Scientist: The target is a DJ-1/PfpI family protein from Faecalibacillus intestinalis. Its sequence is: MMKKAAIIIASGFEEGEALTIADIIKRAHLQCDLVGFEQEVKGGHEIIVRCDHILNETLLDYDMVILPGGYGGAEAMKNNPTLISYLQQTKKW
The binder is a 63-residue miniprotein, and the starting sequence is: MEFLAIIEDDDGPVYVVLDPETGRKYVADSEDDIPDDAEILVIAVAPDREEAREFARAIVEAD

A model of the two together, with the target as the first chain:
């Protein structure tokens, strides 16, 4: 069964946590995309990650959306009302 | 956080939480079950909540 997950990353995200989650998802044989507010996102430890997609409406096509913990996830929400709108729609899945 | 309140309801997210006393991760089904001093590591949102829970358990077991 093909399922896919999106991990949301924004400037200041925790690189290690996000990538560990991605690794776990891929080991479970699921698709896992990094979805950022920019094509390349710098984490809190200054590691630059190139995202698979820039956030858009295709977020609604994922089976699961993951927000890494820490401050980066909260800041992503505060700074992007479009993301909040998509997440509200996912509650209806 | 205000974002969490927006998406929390009976079918809301599943959480992976770090217990500050033991350093162990665990799964919580509601923010109400999370002590104020615990750290939320992951918020998983899925149409099928059981799939989100299975994913959260996989994160806990991977460490």
């Amino acid at each position: 069964m093909m399922k896919k997950a999106a991990i949301i990353i924004a400037s200041g995200f925790e690189e290690g946590e996000a990538l560990t989650i991605a690794d776990i998802i891929k080991r479970a044989h699921l698709q896992c995309d990094l979805v950022g507010f920019e094509q390349e996102v710098k984490g809190g430890h200054e590691i630059i990650v190139r995202c698979d997609h820039i956030l858009n409406e295709t977020l609604l096509d994922y089976d699961m959306v993951i927000l890494p913990g820490g401050y980066g996830g909260a800041e992503a929400m505060k700074n992007n009302p479009t993301l909040i709108s998509y997440l509200q729609q996912t509650k209806k899945w | 956080m205000e974002f969490l309140a927006i998406i929390e309801d009976d079918d809301g997210p599943v959480y992976v939480v770090l217990d500050p006393e033991t350093g162990r991760k665990y799964v919580a089904d509601s923010e109400d079950d999370i002590p104020d001093d615990a750290e939320i590591l992951v918020i998983a949102v899925a149409p099928d909540r059981e799939e989100a829970r299975e994913f959260a358990r996989a994160i806990v077991e991977a460490d």
All structures and binding effects here are computed, the latter from a model's own scoring of the interface, and nothing is measured. The first candidate carries F3Y in helix 1, D9Q in a loop and A46K in strand 3. How does it compare with the starting design?

Colleague: It comes out behind in the prediction, so the starting design remains the incumbent. The model can't settle how either version docks, so no contacts explain the drop. The edits add a hydroxyl at 3, remove a negative charge at 9 and put a long, charged chain at 46, and their effects can't be separated.

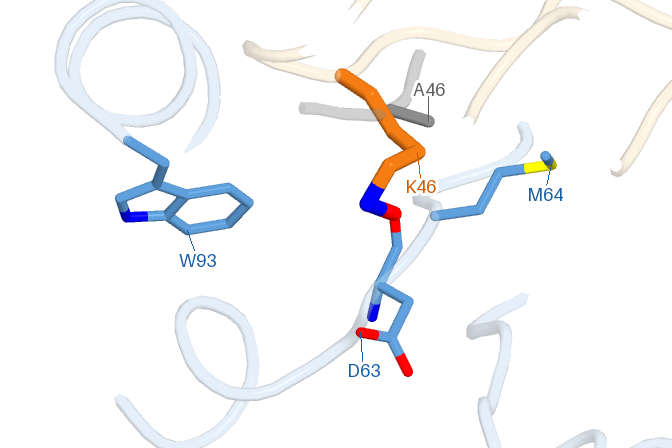
Close-up of A46K, with the old side chain in gray, the new one in orange and the target's D63, M64 and W93 in blue. The close-ups each come from a single predicted structure, whose polar contacts are dashed; some don't hold up in repeat predictions, and the text doesn't count them.

Scientist: The next candidate has one edit to the same incumbent, I43V in strand 3. What does that do?

Colleague: It is predicted to leave binding about where it was, and the incumbent stays. Valine is one carbon smaller than isoleucine and just as nonpolar, which may be why little changes. Without a settled pose, that is only a guess.

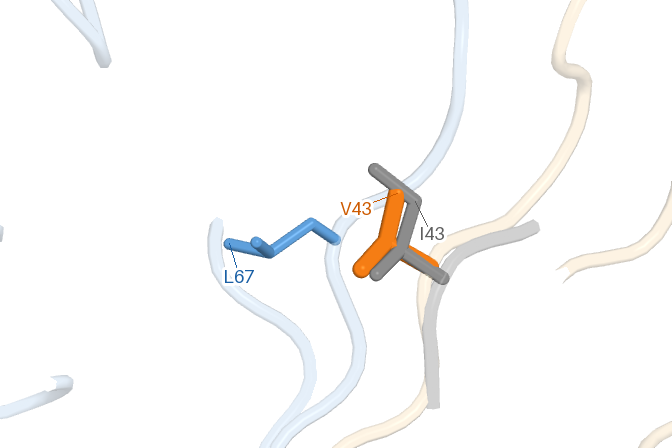
Close-up of I43V, with the target's L67 drawn.

Scientist: Now two edits in strand 3 together, L41S and A46N. Both bring in polar side chains. What is the result?

Colleague: The pair is predicted to weaken binding, so the incumbent is kept. L41S gives up a large nonpolar side chain, and A46N replaces a small methyl with an amide. Neither residue is placed reliably against the target, so the contacts can't say which edit matters.

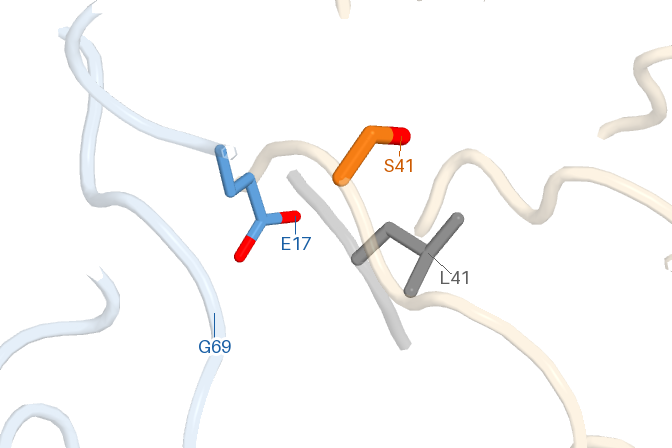
Close-up of L41S, with the target's E17 and G69 drawn.

Scientist: What about F3Y and I6L in helix 1 combined with V45Y in strand 3?

Colleague: This candidate comes out level with the incumbent in the prediction and isn't carried forward. F3Y and V45Y add aromatic hydroxyls, while I6L only reshapes a nonpolar side chain. There is still no dependable pose, so a gain at one site could be hiding a loss at another.

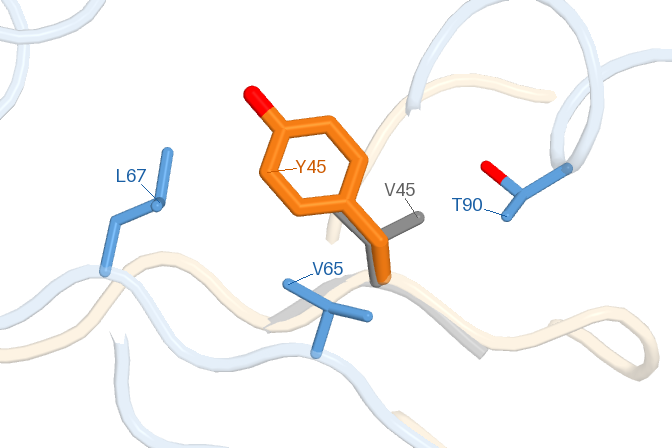
Close-up of V45Y, with the target's V65, L67 and T90 drawn.

Scientist: The next one combines I7G in helix 1, P47E in the loop after strand 3, and F55K in helix 2. Where does it land?

Colleague: It is expected to reduce affinity, and the incumbent stands. I7G removes a whole nonpolar side chain, F55K swaps an aromatic ring for a charge, and P47E adds a negative charge. Losing two greasy side chains at once could plausibly hurt, but no reliable contacts confirm it.

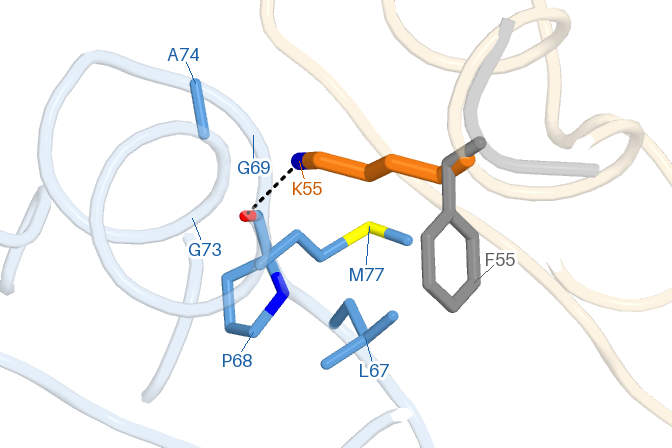
Close-up of F55K, with the old binder laid onto the new pose and the target's L67, P68, G69, G73, A74 and M77 drawn.

Scientist: Next is a single edit in strand 3, V42F. Does the larger side chain matter?

Colleague: It is predicted to improve binding, and V42F is carried forward. V42 had no dependable placement, whereas F42 sits against the target's I21 and I66. A likely reason is that the ring offers more nonpolar surface to these two isoleucines than valine does.

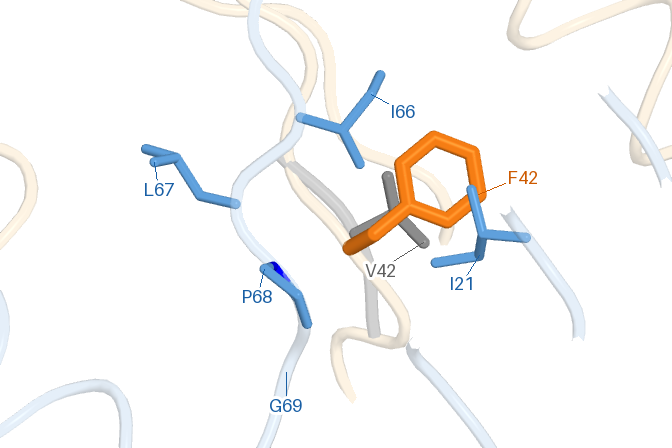
Close-up of V42F, with the target's I21, I66, L67, P68 and G69 drawn.

Scientist: With F42 in place, A44I in strand 3 is paired with P47K in the loop. What happens?

Colleague: The pair is predicted to strengthen binding by a wide margin, and both edits join the incumbent. A44 rested on the target's M64, and I44 reaches I66 as well. P47 touched only W93. K47 keeps that contact and adds D63, with a backbone-to-backbone hydrogen bond there and a side-chain hydrogen bond to the backbone of Y62. Lysine's positive charge probably suits a spot beside an aspartate, though the two edits can't be credited separately.

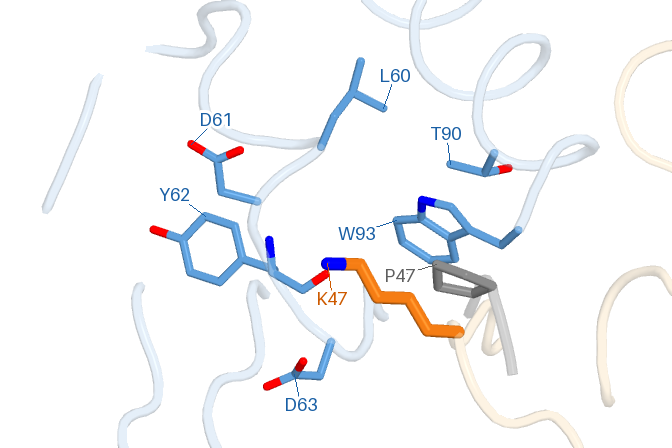
Close-up of P47K, with the target's L60, D61, Y62, D63, T90 and W93 drawn.

Scientist: Now three edits to that incumbent: M1W at the N-terminus, I43D in strand 3 and A52L in helix 2. How does it do?

Colleague: It falls far behind in the prediction, and the incumbent stays. I43 had lain against the target's L67 and paired with it backbone to backbone. M1 and A52 made only slight contact, with K78 and M64. In the new candidate none of the three is placed with confidence. An acid facing a leucine is a plausible culprit, but the edits came together.

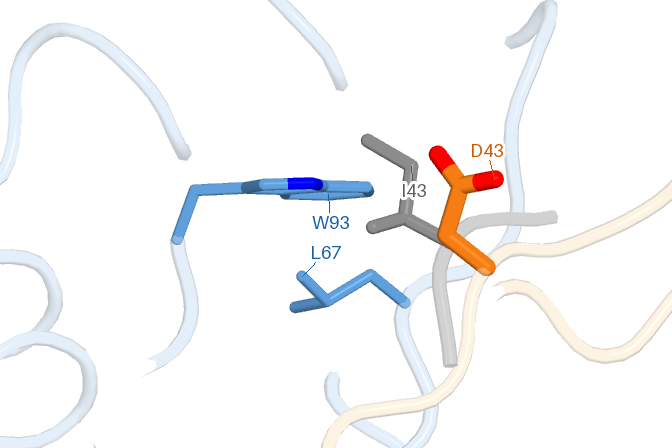
Close-up of I43D, with the target's L67 and W93 drawn.

Scientist: Next, F3W in helix 1 goes with A46H in strand 3. Does a bigger aromatic help?

Colleague: The combination is predicted to impair binding, so the incumbent is unchanged. F3 nestled among the target's L67, M77, K78, I84 and L87, and W3 loses I84 and L87. A46 lay against M64, a contact H46 trades for hydrogen bonds to K91. The bulkier indole may fit this pocket less well, but A46H could equally be responsible.

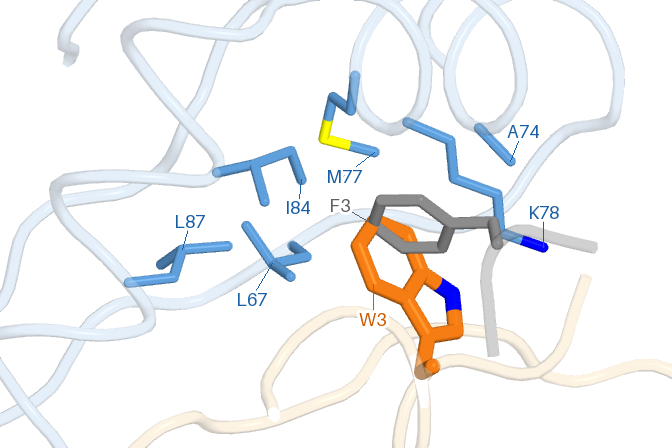
Close-up of F3W, with the old binder laid onto the new pose and the target's L67, A74, M77, K78, I84 and L87 drawn.

Scientist: What if F3Y and V45Y are joined by E51M in helix 2?

Colleague: This one is expected to reduce affinity greatly, and it is dropped. Y3 keeps only a faint touch on K78 where F3 had five neighbors. Y45 holds its backbone pairing with V65 but turns from T90 and W93 to L67 and L87. M51 gains K3 and D63. The collapse around position 3 stands out, perhaps because a hydroxyl sits poorly among nonpolar neighbors, though no single edit is isolated.

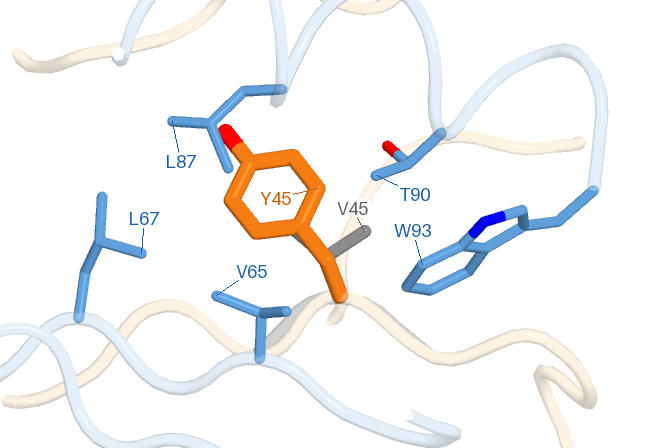
Close-up of V45Y, with the target's V65, L67, L87, T90 and W93 drawn.

Scientist: Back to position 43 with one edit, I43H. What does histidine do there?

Colleague: Binding is predicted to weaken sharply, and the incumbent holds. H43 still pairs with L67's backbone and rests on its side chain, so the direct contacts don't account for the drop. Elsewhere, F42 loses E17, F55 loses I21, and K47 loses its side-chain hydrogen bond to Y62. One inference is that a polar ring is a poorer partner for leucine than isoleucine is.

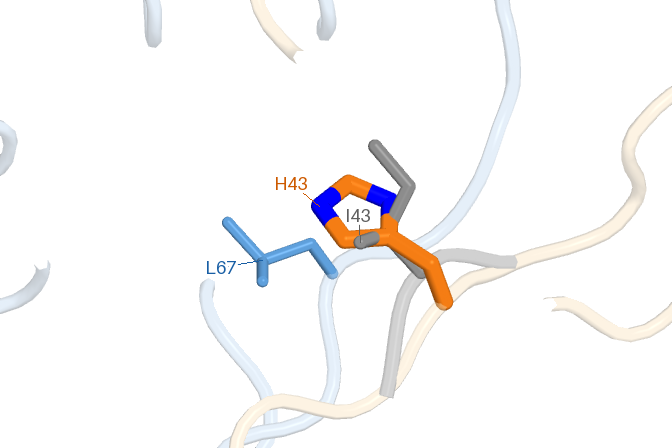
Close-up of I43H, with the target's L67 drawn.

Scientist: The next candidate makes three edits: L41T and F42V in strand 3, and F55I in helix 2. F42V restores the original residue. Where does that leave things?

Colleague: It comes out ahead in the prediction, and all three edits are carried forward. T41 keeps the backbone pairing with the target's G69. V42 touches only I21, where F42 also met E17, I66 and P68. I55 keeps I25 and M64 but gives up I21 and I66. Against those losses, the binder's K25 forms a salt bridge with E17, and I59 reaches I24. That new charge pairing may help compensate, but the contacts don't fully explain the gain or show which edit drives it.

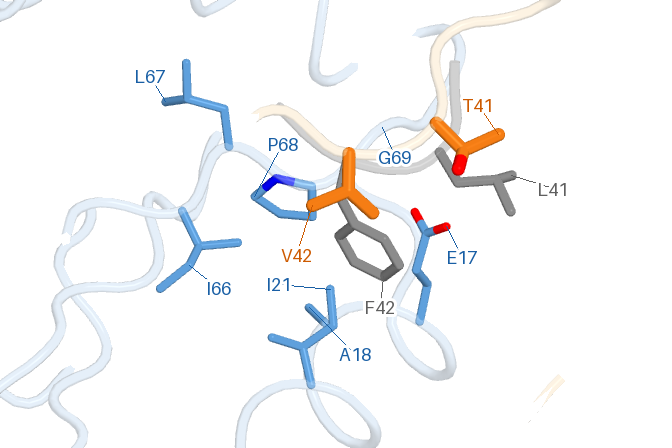
Close-up of F42V and L41T, with the target's E17, A18, I21, I66, L67, P68 and G69 drawn.

Scientist: On this new incumbent, D10A in a loop comes with V45Y and E51L. What is the verdict?

Colleague: It is predicted to bind about as well as the incumbent, which stays. D10 makes no steady contact before or after the edit. Y45 again leaves T90 and W93 for L67 and L87, keeping its pairing with V65. L51 swaps a salt bridge with K3 for packing against L30 and M64. Meanwhile the binder's D48 picks up a salt bridge with K3, and F3 loses three of its neighbors. Gains and losses may roughly cancel.

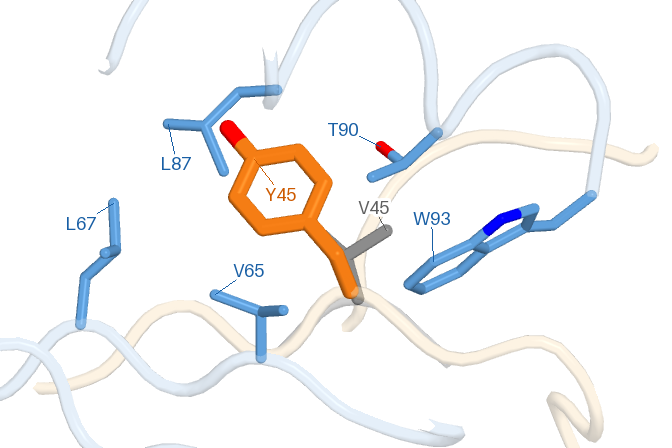
Close-up of V45Y, with the target's V65, L67, L87, T90 and W93 drawn.

Scientist: Now E2D in helix 1, T41L in strand 3 and K47P in the loop. How does this candidate fare?

Colleague: It is predicted to impair binding, so the incumbent remains. Position 2 has no steady contact either way, and L41 keeps the backbone pairing with G69. P47 retains W93 but loses D63 and both hydrogen bonds. Losing lysine's charge and hydrogen bonding is the likeliest reason, although T41L can't be ruled out.

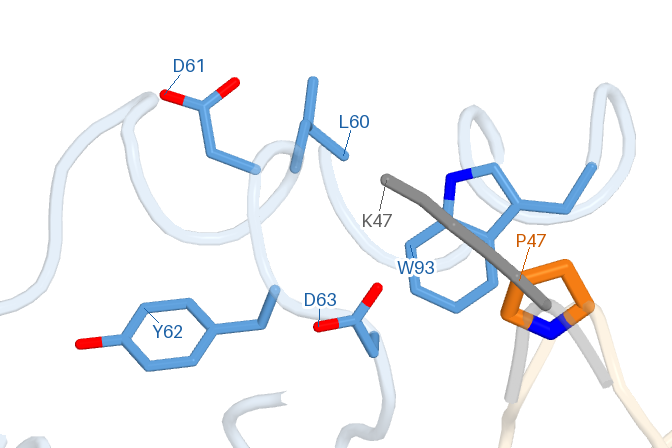
Close-up of K47P, with the target's L60, D61, Y62, D63 and W93 drawn.

Scientist: Then I6L alone, in helix 1?

Colleague: There is no real change in predicted affinity, and the incumbent is kept. I6 lies against the target's I84 and Q88, with its backbone hydrogen-bonded to K91. L6 keeps I84, and its backbone bonds to Q88 instead. The two side chains are equally greasy and similar in size, which probably explains the tie.

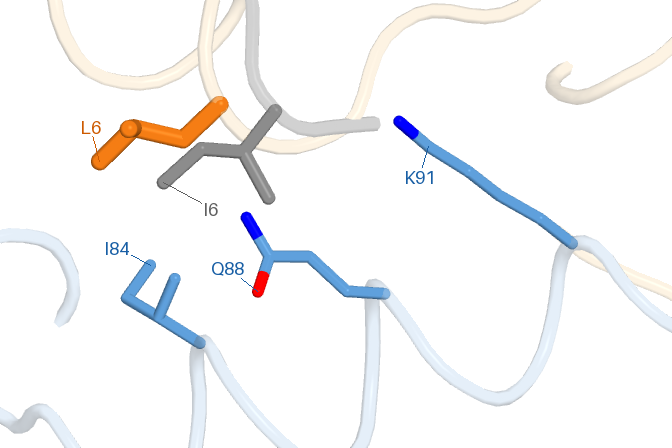
Close-up of I6L, with the target's I84, Q88 and K91 drawn.

Scientist: And A46E alone, in strand 3?

Colleague: It is predicted to weaken binding severely, and the incumbent stays. A46 sits against M64. With glutamate there, the whole binder docks differently and E46 lies against G69. A charged side chain is probably unwelcome beside a methionine.

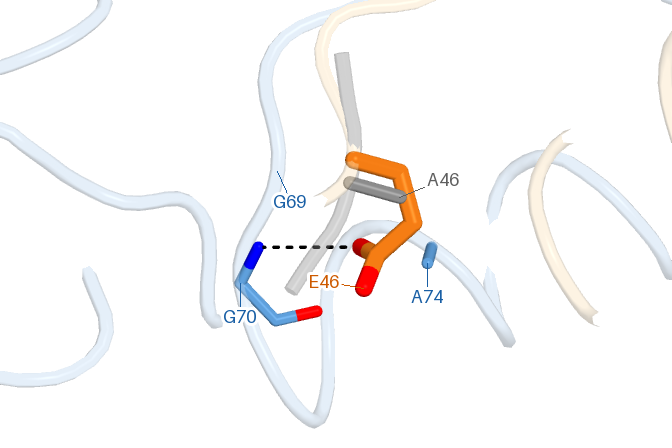
Close-up of A46E, with the old binder laid onto the new pose and the target's G69, G70 and A74 drawn.

Scientist: Which design is best overall, then?

Colleague: The one that brought in L41T, F42V and F55I on top of A44I and P47K. It is predicted to bind far better than the starting design and differs from it at positions 41, 44, 47 and 55, with 42 back to valine. Its sequence is: MEFLAIIEDDDGPVYVVLDPETGRKYVADSEDDIPDDAEITVIIVAKDREEAREIARAIVEAD

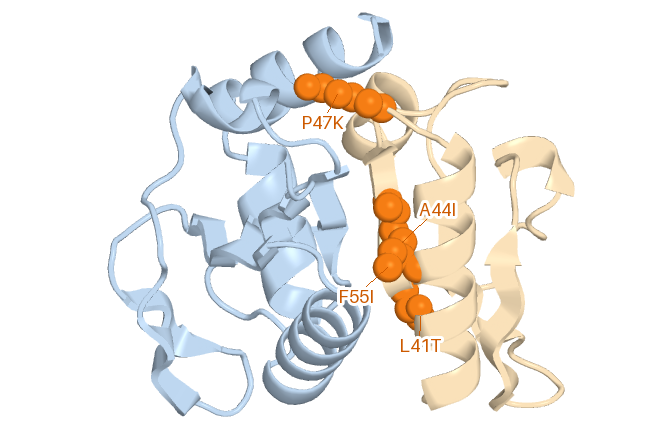
The whole final complex, with the target in pale blue, the binder in pale orange and the side chains that differ from the start as orange spheres.

Scientist: So what does this target want from a binder?

Colleague: The predictions favor a nonpolar strand 3 laid along the target's M64 to G69 strand. Position 43 wants an aliphatic side chain against L67: valine ties with isoleucine, while histidine alone costs a great deal. Position 46 wants to stay small and uncharged beside M64. Glutamate alone is very costly there, and lysine, asparagine and histidine all appear in weaker combinations. Isoleucine at 44 and lysine at 47, near D63 and W93, arrive together in a large gain, and a group of edits that removes the lysine does worse.

In helix 1, phenylalanine at 3 looks worth keeping, since no candidate that replaces it comes out ahead, though other edits always accompany the change. Position 6 accepts isoleucine or leucine. In helix 2, nonpolar residues at 55 and 59 suit the target's I21, I24, I25 and M64. Position 42 is less clear: phenylalanine helps early, yet valine returns within a better combination. The main thing to avoid is a polar or charged side chain at 43 or 46.